# Shaping a minibinder for FliW

An aspartate on a loop of the target, the flagellar assembly factor FliW from Paenibacillus, sits in salt bridges with an arginine and a lysine of the starting minibinder. Nearby, the binder lays its second helix across a hydrophobic patch and pairs a strand with one of the target's. Everything said here about structure and binding comes from computational prediction, not measurement.

Target sequence: MTSTNDSVASNVMIHSSNYGDLHPEPHQIYEFVKGMIGFQAIAQYALMPYDDSVFYILHAVGEERSFILIPAEYVQNYSFPIDQDTVEALGVQTPEEVITMLVVNIINDAISVNLRAPVLFSPITQKGCQYIITDSNLPVRHFIQGRGE

Starting binder: QASVFRFKSSDFDKDYTIEEYEEIAKDLAELMKTDPKKFAYLAMRYTMLIRRALFRVRVSGGGSAAAIAAAAELKRLLRILRDLFRALFAQSR

Each design adds one mutation to the baseline, the best binder so far, and is compared with it.

## The binder's ends and third helix

Would leucine in place of Phe89 be expected to raise or lower binding? Neither, so the baseline stays. On the third helix, phenylalanine rests against the target's His27 and Gln126, while leucine meets Pro26 instead, apparently an even trade.

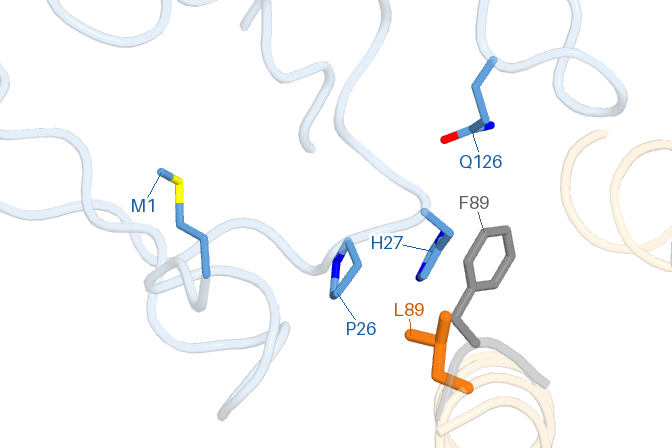
Leucine (orange) in place of Phe89 (gray), with the target's Pro26, His27 and Gln126 in blue. Each close-up shows one of several predicted models, with close polar atoms joined by dashes; the description keeps to bonds found in a majority of the models.

With arginine in place of Ala2, is predicted binding stronger or weaker? About equal, and alanine stays. This loop residue has no steady partner. Arginine reaches the target's Gln84, and binder Val4 gains target Ile82, without evident benefit.

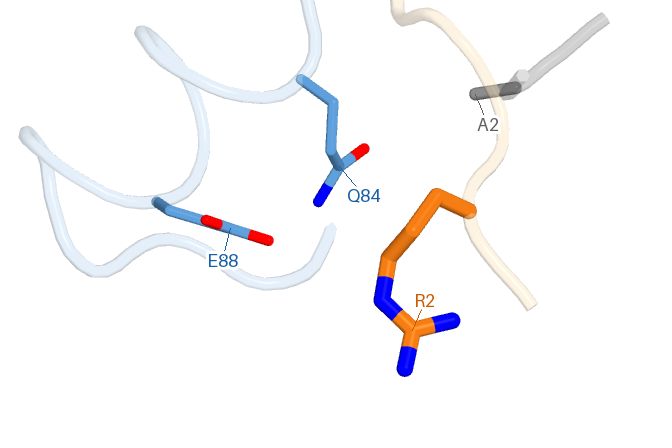
Arginine in place of Ala2, with target Gln84 and Glu88.

Does the design with glutamine in place of Phe85 lose or gain affinity? It is predicted to gain, and becomes the baseline. Both side chains lie against the target's His27, so the contacts do not explain the gain. This spot on the third helix may suit a polar side chain better than a hydrophobic ring.

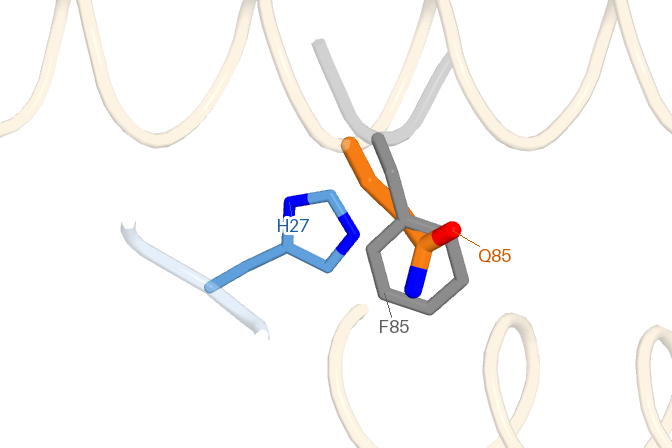
Glutamine in place of Phe85, with target His27.

## The second helix

True or false: lysine in place of Tyr41 would favor binding? False; modelled binding weakens, and the mutation is dropped. Tyrosine lies against the target's Glu96, Glu97 and Ile99, and lysine against Glu97 and Ile124. Binder Ala40 also loses target Pro123, though binder Arg45 gains a hydrogen bond to the backbone of target Val98. Despite the nearby glutamates, a charge may sit poorly in this partly hydrophobic spot.

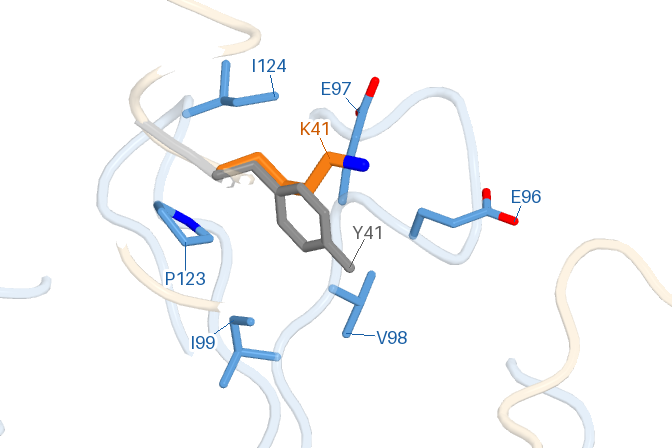
Lysine in place of Tyr41, with target Glu96, Glu97, Ile99 and Ile124.

Should asparagine in place of Arg52 raise or lower binding? It is expected to do neither, and arginine stays. Asparagine keeps the contact with the target's Tyr74 and adds a hydrogen bond to it. Gains and losses elsewhere may cancel: binder Phe12 picks up target Pro71 and Tyr74, for example, while binder Ser9 loses its hydrogen bond to target Asn77.

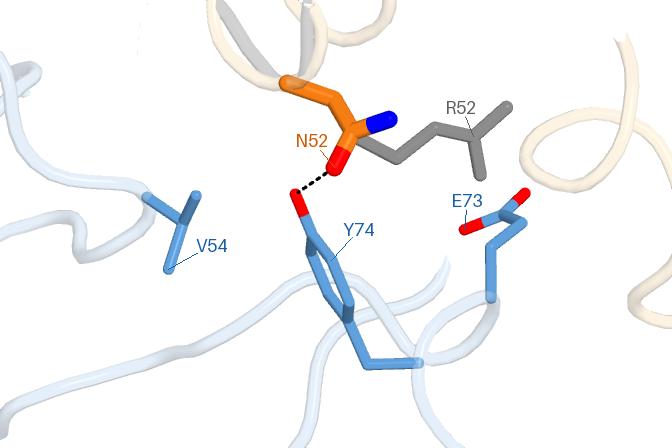
Asparagine in place of Arg52, with target Val54, Glu73 and Tyr74.

## The strand and its leading loop

Stronger or weaker: which describes binding with tryptophan in place of Phe5? Neither, by prediction, so phenylalanine remains. This loop residue bonds backbone to backbone with the target's Ile82 and nestles among Val87, Val92, Thr94 and Pro95. The larger ring also reaches target Gln93 and Val98, but phenylalanine seems to cover enough already.

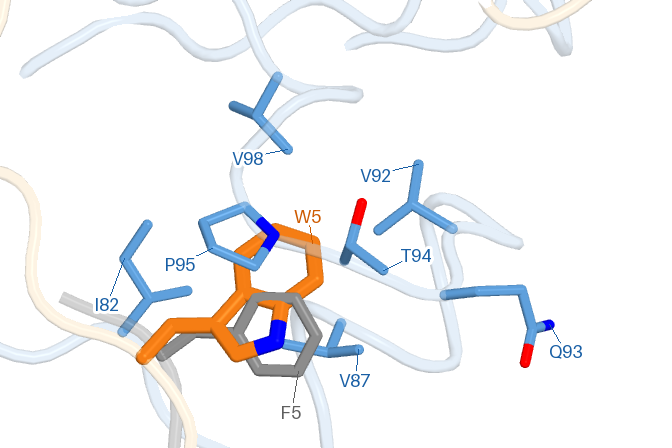
Tryptophan in place of Phe5, with target Ile82, Val87, Gln93 and Val98.

Is affinity lost or gained with glutamine in place of Lys8? Computed affinity holds steady, and lysine stays. Both strand residues only graze the target's Tyr78 and Ser79, so the charge probably matters little.

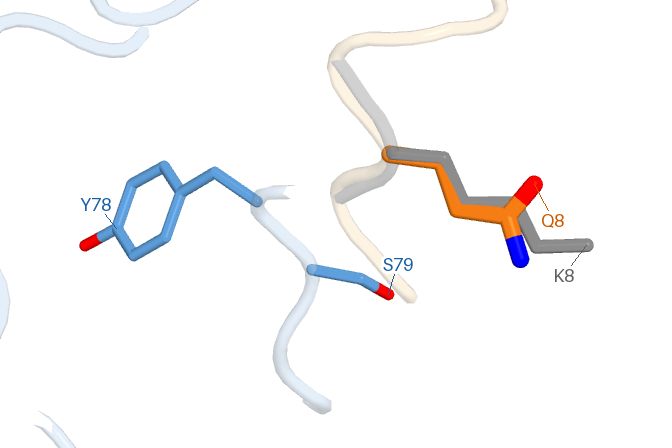
Glutamine in place of Lys8, with target Tyr78 and Ser79.

## Helix and loop contacts

Is it true that lysine in place of Gln85 would favor binding? No; predicted binding is about the same, and glutamine is kept. Lysine still meets the target's His27, while binder Met44 and Arg51 gain contact with target Tyr56. The tie fits a general preference for polar side chains here.

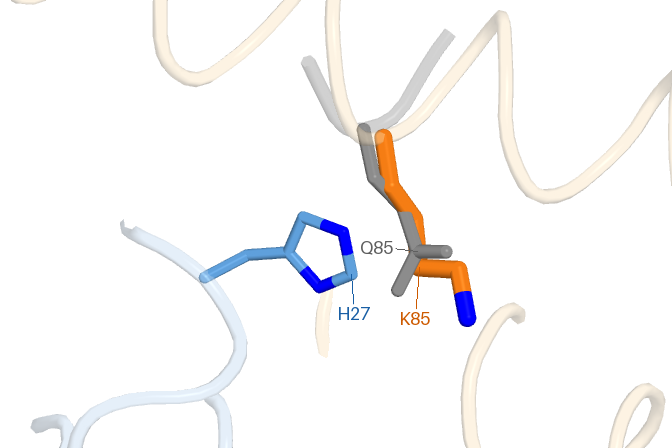
Lysine in place of Gln85, with target His27.

Would tyrosine in place of Phe5 raise or lower binding? Neither is expected, and the baseline stands. Tyrosine keeps the target's Ile82 and Pro95 but gives up Val87, Val92 and Thr94. The backbone hydrogen bond survives, and may matter more than the ring's exact fit.

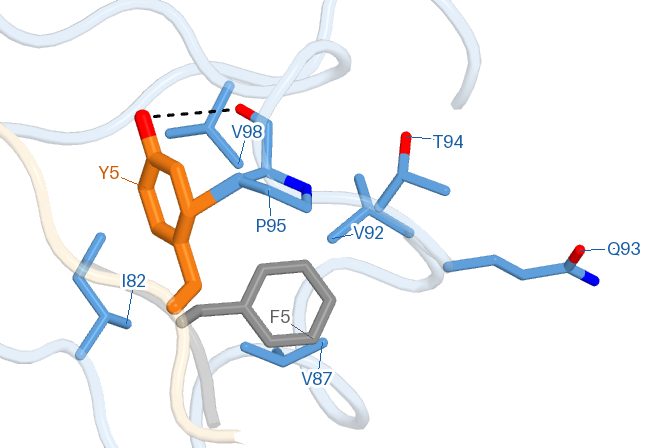
Tyrosine in place of Phe5, with target Ile82, Val87, Val92 and Pro95.

Is binding stronger or weaker with asparagine in place of Phe55? About equal in the model, so phenylalanine stays. From the second helix, the ring touches the target's Val54 and Gly148. Asparagine keeps only Val54, suggesting that the ring adds little.

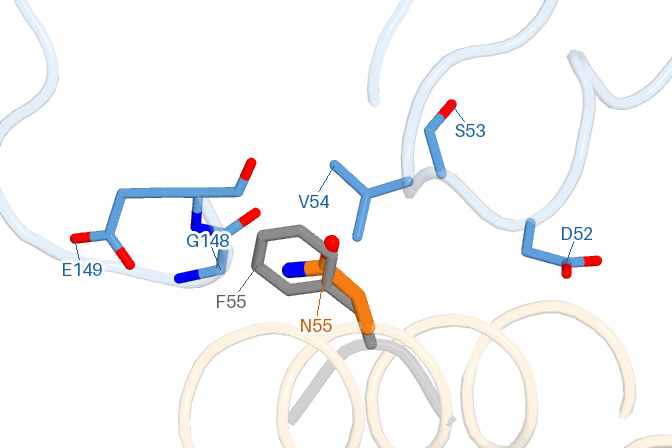
Asparagine in place of Phe55, with target Val54 and Gly148.

With valine in place of Tyr41, does the binder lose or gain affinity? It gains predicted affinity, and this design becomes the baseline. Valine keeps the target's Glu97 and exchanges Glu96 and Ile99 for Ile124. Binder Phe12 now touches target Glu96, whose backbone accepts a hydrogen bond from binder Arg45. Binder Met44 trades target Pro123 for Leu47, and binder Ser9 loses its bond to target Asn77.

Lysine at this position has the same partners as valine yet fares worse, so the partners alone cannot explain the result. A compact, uncharged side chain may let neighboring residues settle more favorably against the target.

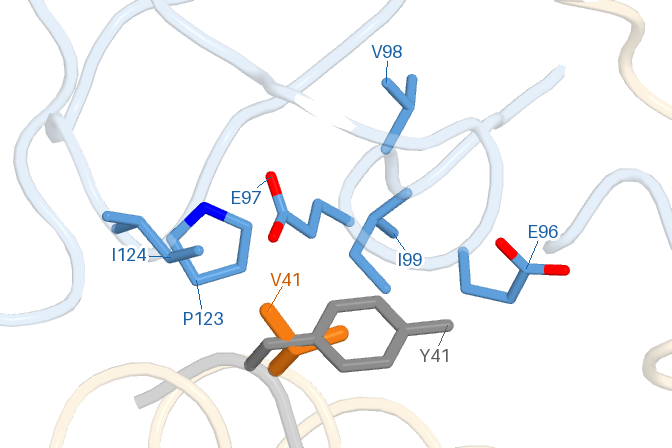
Valine in place of Tyr41, with target Glu96, Glu97, Ile99 and Ile124.

## The strand region and the periphery

True or false: tyrosine in place of Phe7 would favor binding? False; modelled binding is essentially unaffected, and phenylalanine stays. Either ring fits among the target's Ala72, Tyr78, Phe80 and Thr100, with the strand pairing intact. Tyrosine adds a hydrogen bond to the backbone of target Glu73, which may only repay the cost of taking its hydroxyl out of water.

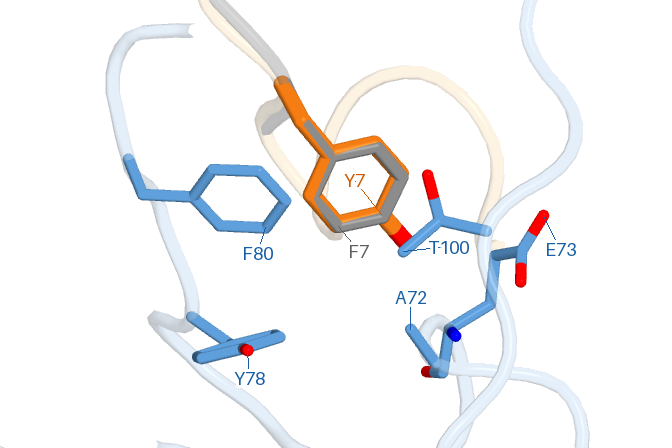
Tyrosine in place of Phe7, with target Ala72, Glu73, Tyr78, Phe80 and Thr100.

Is tyrosine in place of Phe89 expected to raise or lower binding? Neither, and it is not carried forward. Tyrosine keeps the target's Pro26 and His27 but loses Gln126. As with leucine, that contact appears dispensable.

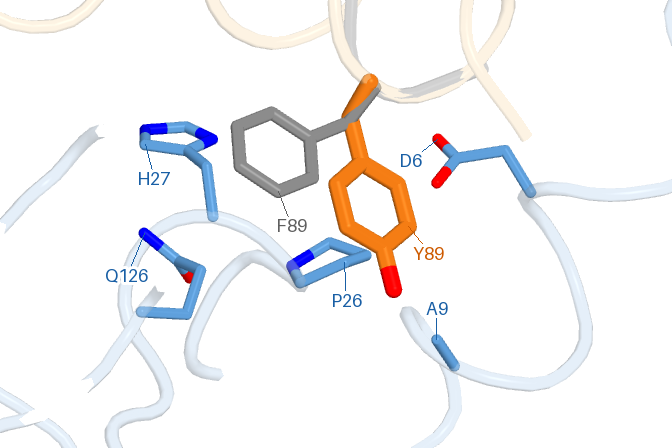
Tyrosine in place of Phe89, with target Pro26, His27 and Gln126.

Which word fits binding with alanine in place of Lys26, stronger or weaker? Neither; the prediction is about equal, and lysine remains. This position on the first helix has no steady contact with the target in either form.

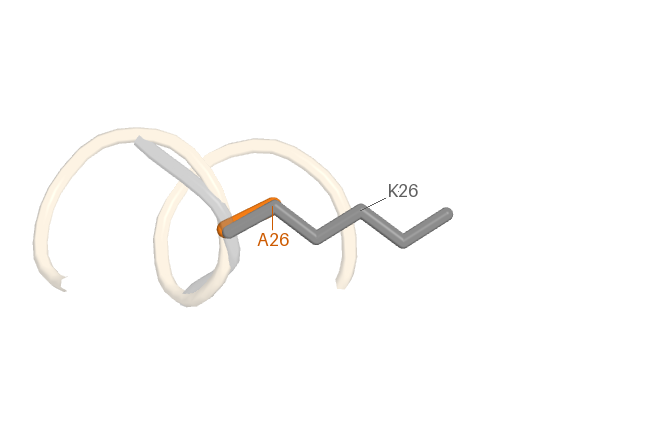
Alanine in place of Lys26, with no target residue near enough to draw.

Does threonine in place of Arg6 cost or add affinity? No real change is computed, so arginine stays. On the strand, arginine hydrogen-bonds to the target's Ser79 and lies along Phe80 and Pro81, all of which threonine merely brushes. Binder Phe7 also loses its bond to target Ser79, while binder Lys8 gains contact there. The remaining strand pairing is presumably sufficient.

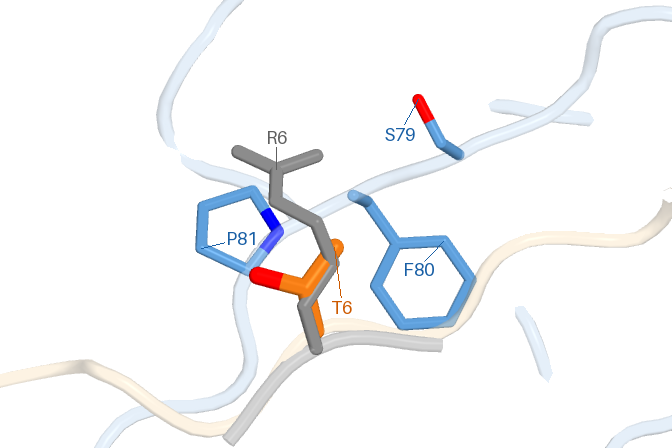
Threonine in place of Arg6, with target Ser79, Phe80 and Pro81.

Is it true that glutamine in place of Lys37 would favor binding? No; predicted binding stays level, and lysine is retained. Both lean from the second helix onto the target's Ile124, a contact that seems not to need a charge.

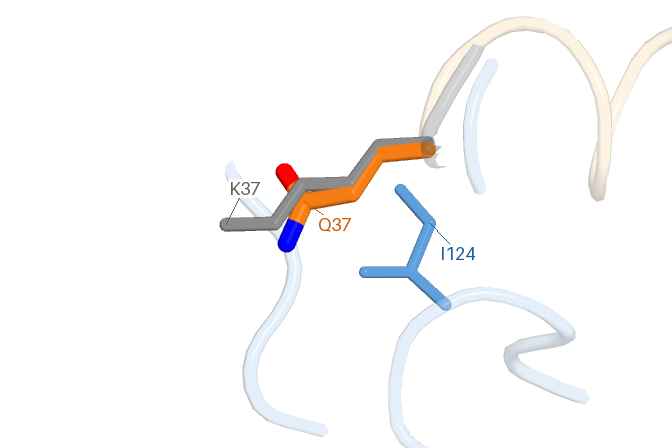
Glutamine in place of Lys37, with target Ile124.

Would isoleucine in place of Phe5 raise or lower binding? Neither is predicted, and phenylalanine stays. Isoleucine keeps the backbone bond to the target's Ile82 and most of the packing but loses Val92 and Val98, while binder Ser3 gains target Pro81. An aromatic ring appears optional here.

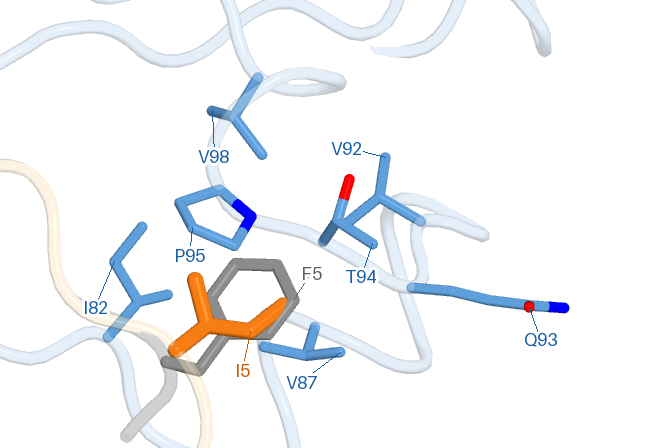
Isoleucine in place of Phe5, with target Ile82, Val92, Pro95 and Val98.

## The whole interface

The best design carries glutamine in place of Phe85 and valine in place of Tyr41, and its predicted binding is far better than the starting binder's.

Final binder: QASVFRFKSSDFDKDYTIEEYEEIAKDLAELMKTDPKKFAVLAMRYTMLIRRALFRVRVSGGGSAAAIAAAAELKRLLRILRDLQRALFAQSR

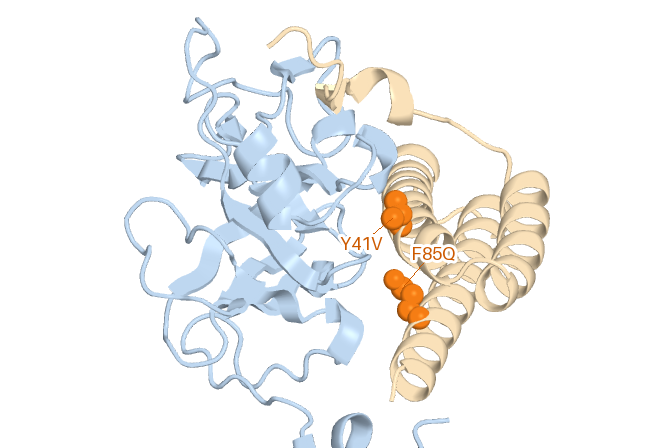
The final complex, with the target pale blue, the binder pale orange and its Val41 and Gln85 side chains as orange spheres.

What does FliW want from a binder? The predictions favor backbone pairing with the target's Tyr78, Phe80 and Ile82, supported by a sizeable hydrophobic side chain at binder position 5 and a ring at 7, where only aromatics are compared. On the second helix, Met44 and Met48 cover the patch around target Ile99, Arg51 bonds to the target's backbone, and Arg58 forms a salt bridge with the loop aspartate, target Asp52. These helix residues are never mutated, so their importance is inferred from contacts alone.

The clearest predicted preferences are for a small hydrophobic residue at binder position 41 and a polar one at 85. The predictions argue against lysine or tyrosine at 41 and phenylalanine at 85, and show no reward for a larger ring at 5 or extra hydrogen bonds at 7 and 52.